# Changing an antibody Fv against a DUF3889 protein

The target is a DUF3889 domain-containing protein from Paenibacillus beijingensis: MLIWAVPALWAVPSISSAEPSYARFGRIAVKETIAKYGAEVVDYRYDGRFPLPDDMAEERFRLWLRKENREFGVTVHMTIVPSTNRLVSIRWESGTS

Our starting binder is this antibody Fv: VH: QVQLVQSGAEVKKPGASVKVSCKASGYTFGDHHSHWVRQAPGQGLEYMGWIGAFIDLINYAQKFQGRVTMTRDTSISTVYMEVRRLRSDDTAVYYCATLDPDENVWGQGTLVTVSS VL: DIVMTQSPSSLSASVGDRVTITCRASQNIYNDLHWYQHEPGKAPKLLIYAASNLQGGVTSRFSGSGSGTDFTLTISTLQPEDFATYYCLQDYRGRYTFGGGTKVDIK

The predicted pose of the binder on its target:
């Protein structure tokens, strides 16, 4: 886990700067979606963390993309292990409003 | 509960710049886009743009492209909006807001007066 | 940018009247249309989101309808606290535009 924003020696004020785990998954979602579609991201929304069987969870993001004057939406479903925040898989679903 | 507290009123001359701050309080700074909206005297609400919470993405309304800069400092839960090359018609109350149904919160507004 | 045309720009009405306000988008925005109430000196208040969903804590006298390009806000029985300016806001694919507003005045 990276603490961004301040140097470590006088970084005591950074205790409030720890980011939520979904922020890291959001950045991965964007990076992997750009790679998958070859498109520019024009907007995003975080939908939340949803429980799955076997002590797994799903982080869900909606992304809106632009490629060659076409705009379209995808939902990114990221399966994770909540206890370790390990990413297991990514699935893309076409269409989002 | 999230609250948005903005910096105080400002009086500026034409050609100057103004930078308005918006500080969030609450557990989840960074969950939602930060939006900026203004209202000139006697006019309607005018959308200015948004800055993303955890992805480096910013969208400016076309009218403000090139004159407005939005930034954030997550270590102090604060976003900033700067308008450059001010004109008298930039006199307005400037609001920061979150605009999602599950988090619809507005700052108290910042009056910026541009007069020669 | 998507243009929102809101009408009327103002209206006068009496307590108890049914009031309708319309917004038209310059392109299909599906149901990405929200309605706000704004009183001078207060922050805008979200009434209806995604065309037809009533925001929590908002009286059921307010309702929204429409999709695509044509949208309507309805106040079923106007009350004294409803005299304000109303705005539609579209947010289709991360681009935001307010309508011009409708001022509802007491007759």
């Amino acid at each position: 886990m990276l603490i961004w924003a301040v140097p470590a020696l006088w970084a005591v004020p950074s205790i409030s700067s720890a980011e939520p785990s979904y922020a890291r998954f959001g950045r991965i979602a964007v990076k992997e979606t750009i790679a998958k579609y070859g498109a520019e991201v024009v907007d995003y929304r975080y939908d939340g963390r949803f429980p799955l069987p076997d002590d797994m969870a799903e982080e869900r993001f909606r992304l809106w993309l632009r490629k060659e004057n076409r705009e379209f939406g995808v939902t990114v479903h990221m399966t994770i292990v909540p206890s370790t925040n390990r990413l297991v898989s990514i699935r893309w679903e076409s269409g989002t409003s | 509960q999230v609250q948005l507290v903005q910096s105080g009123a400002e009086v500026k001359k034409p050609g100057a710049s103004v930078k308005v701050s918006c500080k969030a309080s609450g557990y989840t700074f960074g969950d939602h886009h930060s939006h900026w909206v203004r209202q000139a005297p006697g006019q309607g609400l005018e959308y200015m743009g948004w800055i993303g919470a955890f992805i480096d993405l910013i969208n400016y309304a076309q009218k403000f492209q090139g004159r407005v800069t939005m930034t954030r400092d997550t270590s102090i839960s604060t976003v900033y909006m700067e308008v450059r090359r001010l004109r008298s018609d930039d006199t307005a109350v400037y609001y920061c807001a979150t605009l999602d149904p599950d988090e619809n919160v507005w700052g108290q507004g910042t009056l910026v007066t541009v007069s020669s | 940018d998507i243009v929102m045309t809101q009408s009327p720009s103002s209206l006068s009405a009496s307590v108890g009247d049914r009031v309708t306000i319309t917004c038209r988008a310059s392109q299909n925005i599906y149901n990405d249309l929200h309605w706000y109430q704004h009183e001078p000196g207060k922050a805008p208040k979200l009434l209806i989101y995604a065309a037809s969903n009533l925001q929590g804590g908002v009286t059921s006298r307010f309702s929204g309808s429409g999709s695509g390009t044509d949208f309507t806000l309805t106040i079923s029985t106007l009350q004294p606290e409803d005299f304000a300016t109303y705005y539609c806001l579209q947010d289709y694919r991360g681009r935001y535009t307010f309508g011009g507003g409708t001022k509802v005045d007491i007759k």

Numbering runs sequentially along each chain. Binder residues carry a VH or VL label, and unlabelled residues belong to the target.

The site spans a helix, bearing Tyr22, Ala23, Gly26, Arg27 and Val30, and a strand running from Val41 to Tyr46, with Trp64, Arg66 and Glu71 alongside. CDR-H1 and CDR-H2 meet both helix and strand, CDR-H3 reaches Arg45, and CDR-L3 extends from the strand toward Glu71.

Every structure and binding outcome here comes from computation, not measurement. Each trial starts from the best design so far, which we call the parent.

## Trial 1: VH G52A and VL Y96F

This pair yields a binder predicted to grip the target less firmly than the parent. VH Gly52 originally grazes Tyr44, and VL Tyr96 hydrogen-bonds to Arg45. Phenylalanine lacks the hydroxyl for that bond, but the variant cannot be placed reliably, and either change could be responsible.

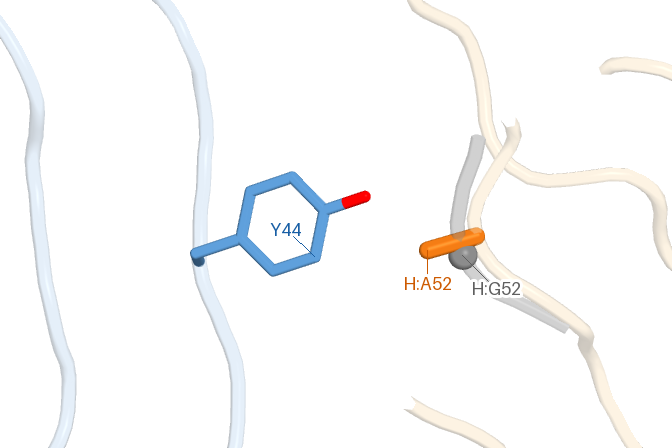
VH G52A near Tyr44, laid onto the parent's pose, with the old side chain gray, the new one orange and target residues blue. Each close-up shows one of several predicted models, with close polar atoms joined by dashes; only those that persist from model to model count as bonds in the text.

## Trial 2: VL R95K

Predicted affinity following VL R95K turns out about the same, so the parent stays. Lysine gives up arginine's salt bridge to Glu71 and remains near the positive Arg66. That bridge appears dispensable.

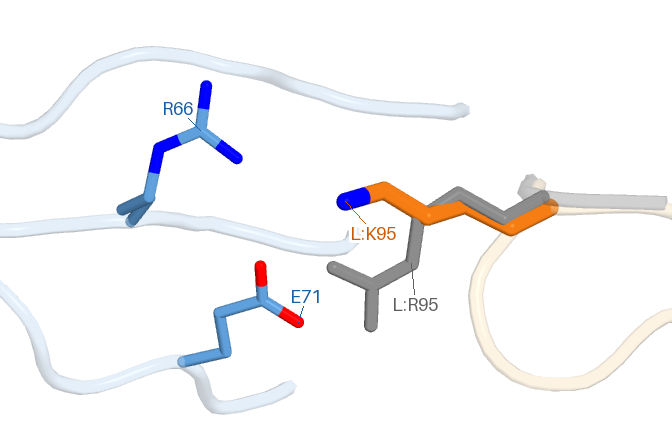
VL R95K beside Arg66 and Glu71.

## Trial 3: VL R95V

VL R95V destabilizes the modelled complex. No dependable structure emerges to explain why. Lysine loses the Glu71 bridge without penalty, so we might instead suspect that branched, nonpolar valine suits this loop poorly.

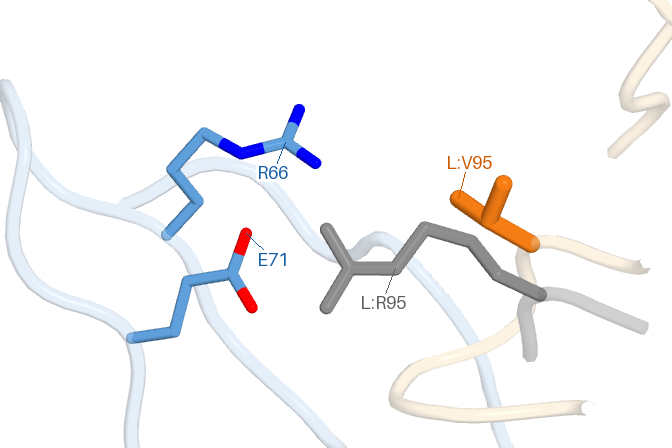
VL R95V with Arg66 and Glu71.

## Trial 4: VH I55D

What VH I55D does to predicted binding is reduce it sharply. The parent's isoleucine rests against Val30 and Tyr44. The variant's placement is uncertain, but burying a carboxylate on that hydrophobic surface would probably be costly.

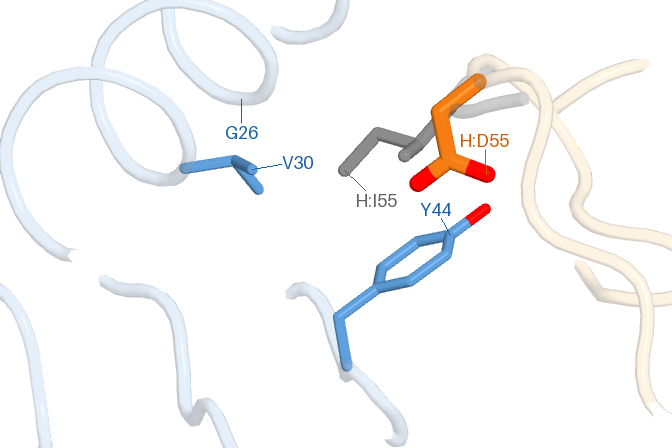
VH I55D laid onto the parent's pose, near Gly26, Val30 and Tyr44.

## Trial 5: VH F54P

VH F54P yields a binder expected to grip about as firmly as the parent, and it is not kept. Phenylalanine contacts Tyr22, Ala23, Gly26, Tyr44 and Phe61, with backbone hydrogen bonds to Arg27 and Tyr44. Proline loses those bonds and sits against Pro20, Tyr22 and Ala23, while VH Ile55 gains Gly26. The new packing may offset the losses.

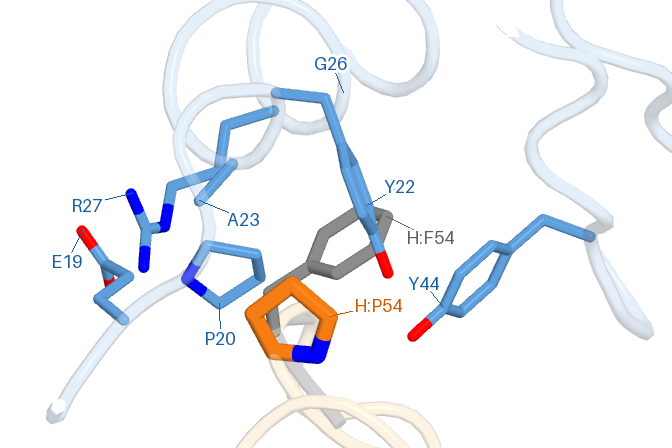
VH F54P among Glu19, Pro20, Tyr22, Ala23, Gly26, Arg27 and Tyr44.

## Trial 6: VH D31G and VH A53V

Computed affinity following these changes is essentially unchanged, and the parent stays. VH Gly31 still hydrogen-bonds to Tyr22, through its backbone, while VH Val53 loses alanine's backbone bond to Tyr44. The binder shifts, taking VH Phe54 from Tyr22 and Tyr44 to Glu19 and Pro20, perhaps an even trade.

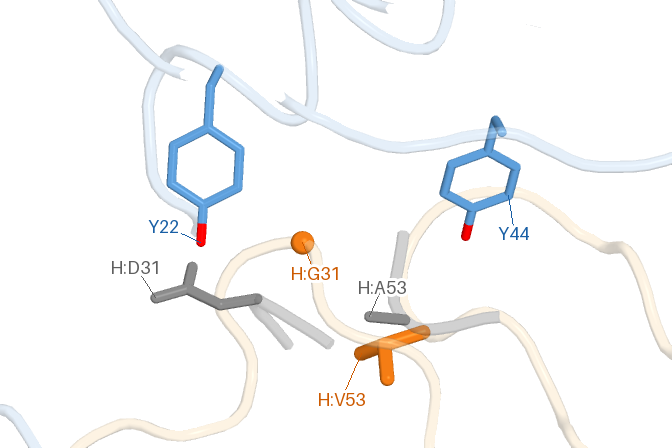
VH D31G and VH A53V with Tyr22 and Tyr44.

## Trial 7: VH L57K and VL N31F

Together these changes strongly destabilize the predicted complex. In the parent, VH Leu57 lies against Tyr44 and VL Asn31 makes no lasting contact. Replacing a hydrophobic contact with a charge is a plausible cause, but we have no trustworthy structure and cannot separate the changes.

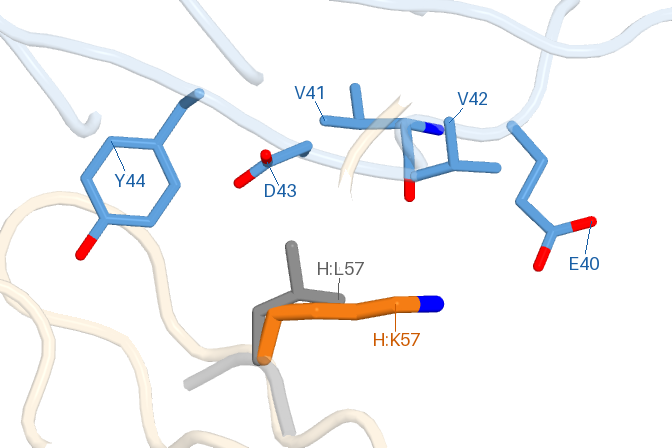
VH L57K laid onto the parent's pose, beside Glu40 through Tyr44.

## Trial 8: VH H33K

What VH H33K does to predicted binding is improve it greatly, and this becomes the parent. Histidine hydrogen-bonds to Asp43, Arg45 and the Tyr44 backbone. Lysine keeps the Tyr44 contacts and forms a salt bridge with Asp43. The binder shifts, and VH Asp100 loses its bridge to Arg45, but the new charge pair seems to outweigh that loss.

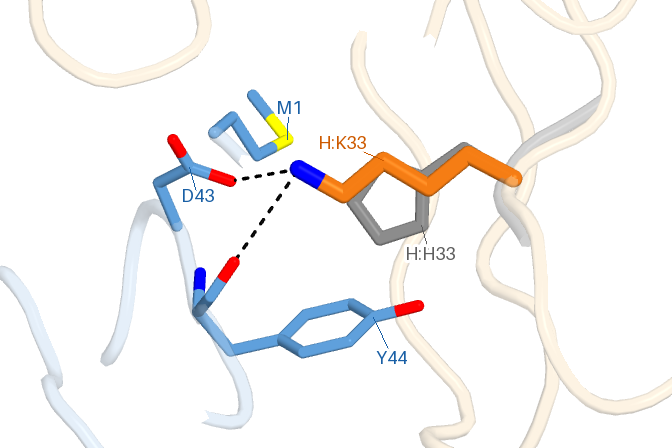
VH H33K with Asp43 and Tyr44, the old binder laid onto the new pose.

## Trial 9: VH I55L and VH D100Y

This pair yields a binder predicted to grip far less firmly. VH Leu55 keeps isoleucine's contacts with Gly26, Arg27 and Tyr44 but misses Val30. Neither residue at VH 100 engages the target steadily. The pose also moves, costing VH Lys33 its bond to the Tyr44 backbone. We cannot blame either change alone.

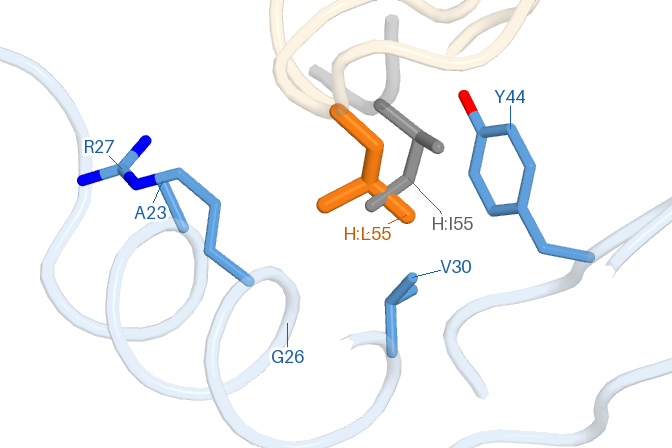
VH I55L among Ala23, Gly26, Arg27, Val30 and Tyr44.

## Trial 10: VH Y27R and VH G52V

Predicted affinity following these changes turns out higher, and both carry forward. VH Val52 presses against Tyr44, which glycine only skims. VH Tyr27 brushes Ser17 and Ala18, whereas arginine finds no regular partner. As the binder shifts, VH Phe54 gains Glu19 and Pro20, and VH Asp31 gains Tyr46. Filling space beside Tyr44 is an appealing explanation, though this trial does not isolate it.

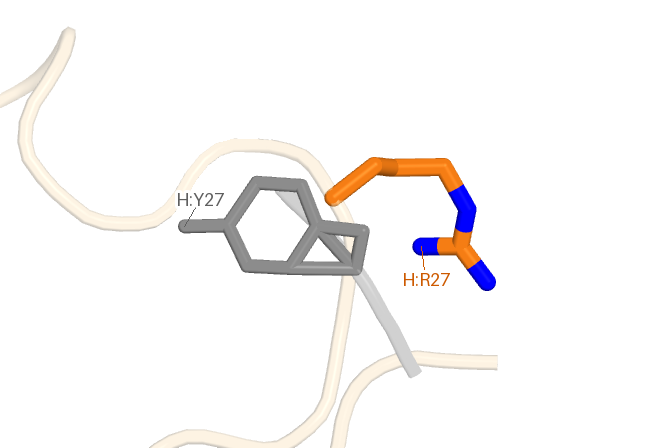
VH Y27R, the old binder laid onto the new pose, with no target residue near enough to draw.

## Trial 11: VH W50Y

VH W50Y greatly destabilizes the modelled complex. Tryptophan lies against Asp43, and tyrosine hydrogen-bonds to it instead. New bonds form along the strand, but at the helix VH Asp31 loses its bond to Tyr22 and VH Phe54 its bond to Arg27. The larger ring may hold the binder where it can engage both surfaces.

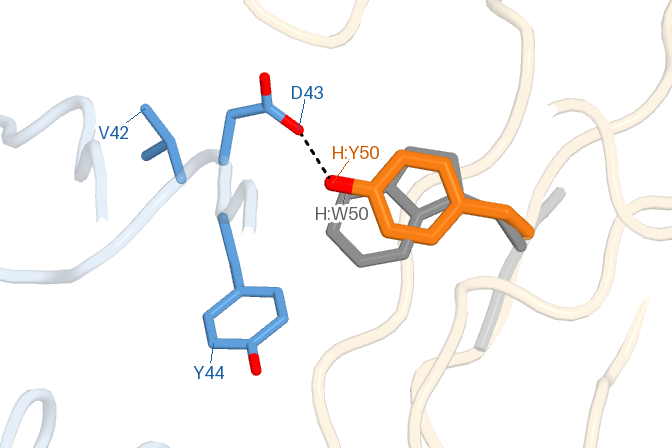
VH W50Y beside Val42, Asp43 and Tyr44.

## Trial 12: VH V52F

The predicted effect of VH V52F is to reduce binding. Phenylalanine touches Tyr44 as valine does, but the binder moves, gaining contacts at Val41 and Val42 while VH Asp31 leaves Tyr46. The ring is probably too bulky for the parent's fit.

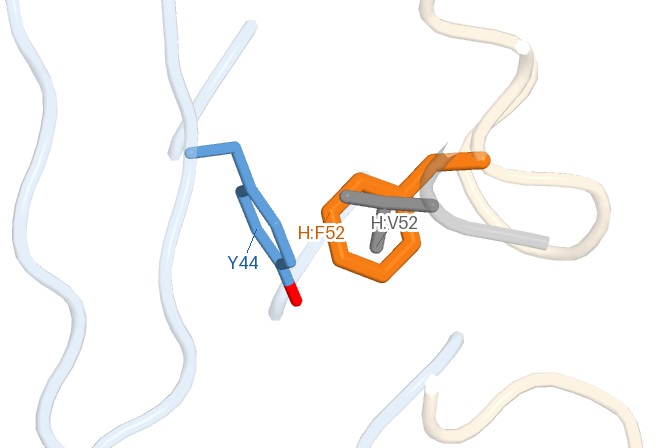
VH V52F against Tyr44.

## Trial 13: VH I55V

VH I55V yields a binder predicted to grip more firmly, and it becomes the parent. Valine keeps Gly26 and Tyr44 and exchanges Arg27 for Val30, which isoleucine no longer reaches in this background. VH His32 also gains Tyr46. A shorter side chain with the same branching may let the surfaces settle together.

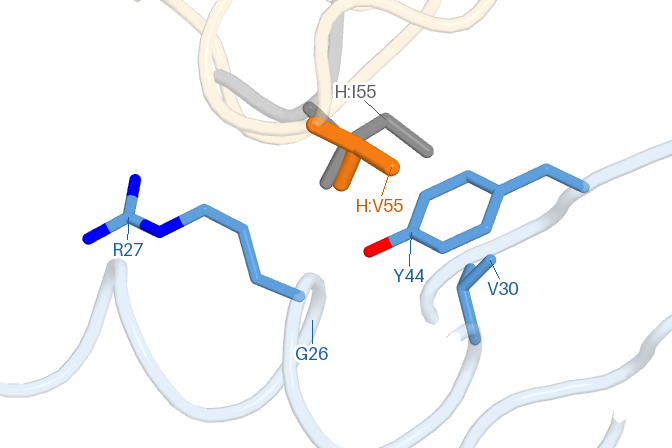
VH I55V with Gly26, Arg27, Val30 and Tyr44.

## Trial 14: VH F54L and VH L57M

Computed affinity following this pair turns out far lower. VH Leu54 gives up phenylalanine's contacts with Glu19 and Pro20 for Tyr22. VH Met57 keeps Tyr44 and adds Val30 and Val41, while VH Val55 loses Val30 and VH Thr74 loses its hydrogen bond to Glu19. Either change could account for the drop.

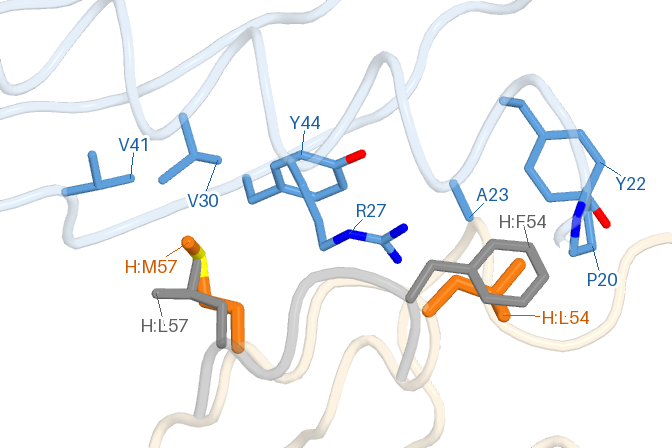
VH F54L and VH L57M with Pro20, Tyr22, Ala23, Arg27, Val30, Val41 and Tyr44.

## Trial 15: VL R95Q

VL R95Q leaves the predicted complex about as stable, and arginine stays. Glutamine makes no persistent contact, removing both the attraction to Glu71 and the repulsion from Arg66. With lysine also tolerated and valine not, a flexible polar side chain may matter more than charge.

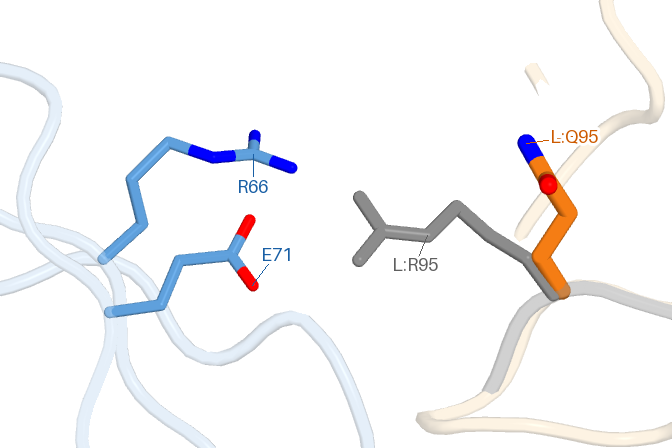
VL R95Q near Arg66 and Glu71.

## Trial 16: VH F54I

What VH F54I does to predicted binding is reduce it greatly. Like leucine, isoleucine trades Glu19 and Pro20 for Tyr22, and the VH Thr74 bond to Glu19 disappears. The ring's reach seems important in this pose. Proline's earlier tolerance comes from a different parent, and proline does touch Pro20.

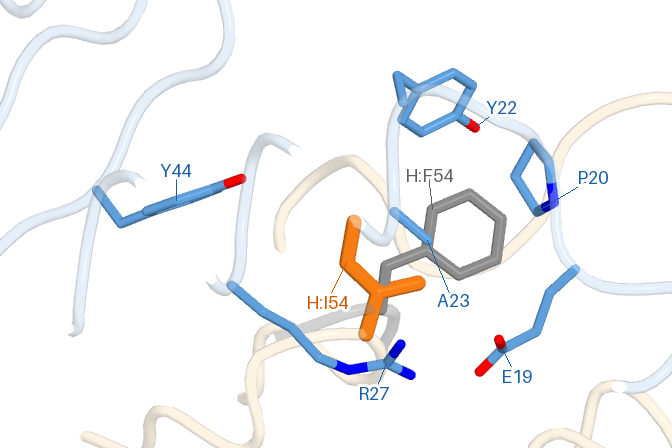
VH F54I among Glu19, Pro20, Tyr22, Ala23, Arg27 and Tyr44.

## Trial 17: VL G94E

VL G94E severely destabilizes the modelled complex. Glycine's backbone hydrogen-bonds to Asp43, whereas glutamate loses that bond and puts a negative charge beside it. Repulsion probably drives the accompanying shift, which takes VH Asp31 and VH His32 off Tyr46.

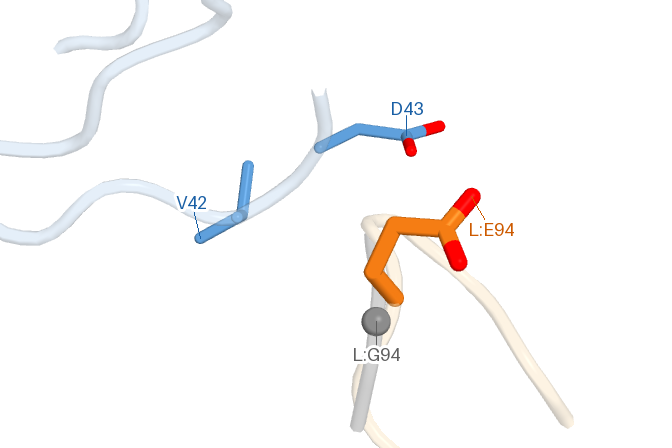
VL G94E with Val42 and Asp43, the old binder laid onto the new pose.

## The final design: VH Y27R, H33K, G52V and I55V

The best design comes from trial 13 and is predicted to bind far better than the start: VH: QVQLVQSGAEVKKPGASVKVSCKASGRTFGDHKSHWVRQAPGQGLEYMGWIVAFVDLINYAQKFQGRVTMTRDTSISTVYMEVRRLRSDDTAVYYCATLDPDENVWGQGTLVTVSS VL: DIVMTQSPSSLSASVGDRVTITCRASQNIYNDLHWYQHEPGKAPKLLIYAASNLQGGVTSRFSGSGSGTDFTLTISTLQPEDFATYYCLQDYRGRYTFGGGTKVDIK

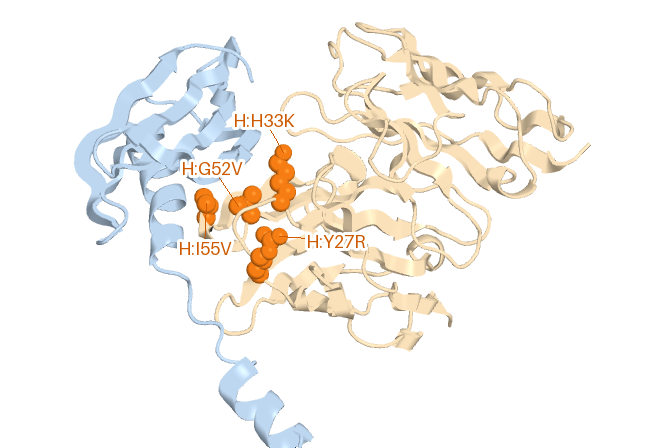
The final complex, with the target pale blue, the binder pale orange and side chains that differ from the start as orange spheres.

So what does this target want? At Asp43, the predictions favor a positive partner, VH Lys33, supported by the broad ring of VH Trp50 and the backbone of VL Gly94.

Around Gly26, Val30 and Tyr44, they favor compact hydrophobic side chains. Valine beats isoleucine at VH 55 and phenylalanine at VH 52, although VH Val52 shares the credit for its original gain with VH Arg27. In the final pose they also favor phenylalanine at VH 54, reaching Glu19 and Pro20. VL 95 is more forgiving and accepts the long polar residues tried there.

The predictions argue against acidic residues at VH 55 or VL 94, tyrosine at VH 50, isoleucine at VH 54 and valine at VL 95. They also warn against pursuing a new hydrogen bond or contact at the expense of the fit across helix and strand.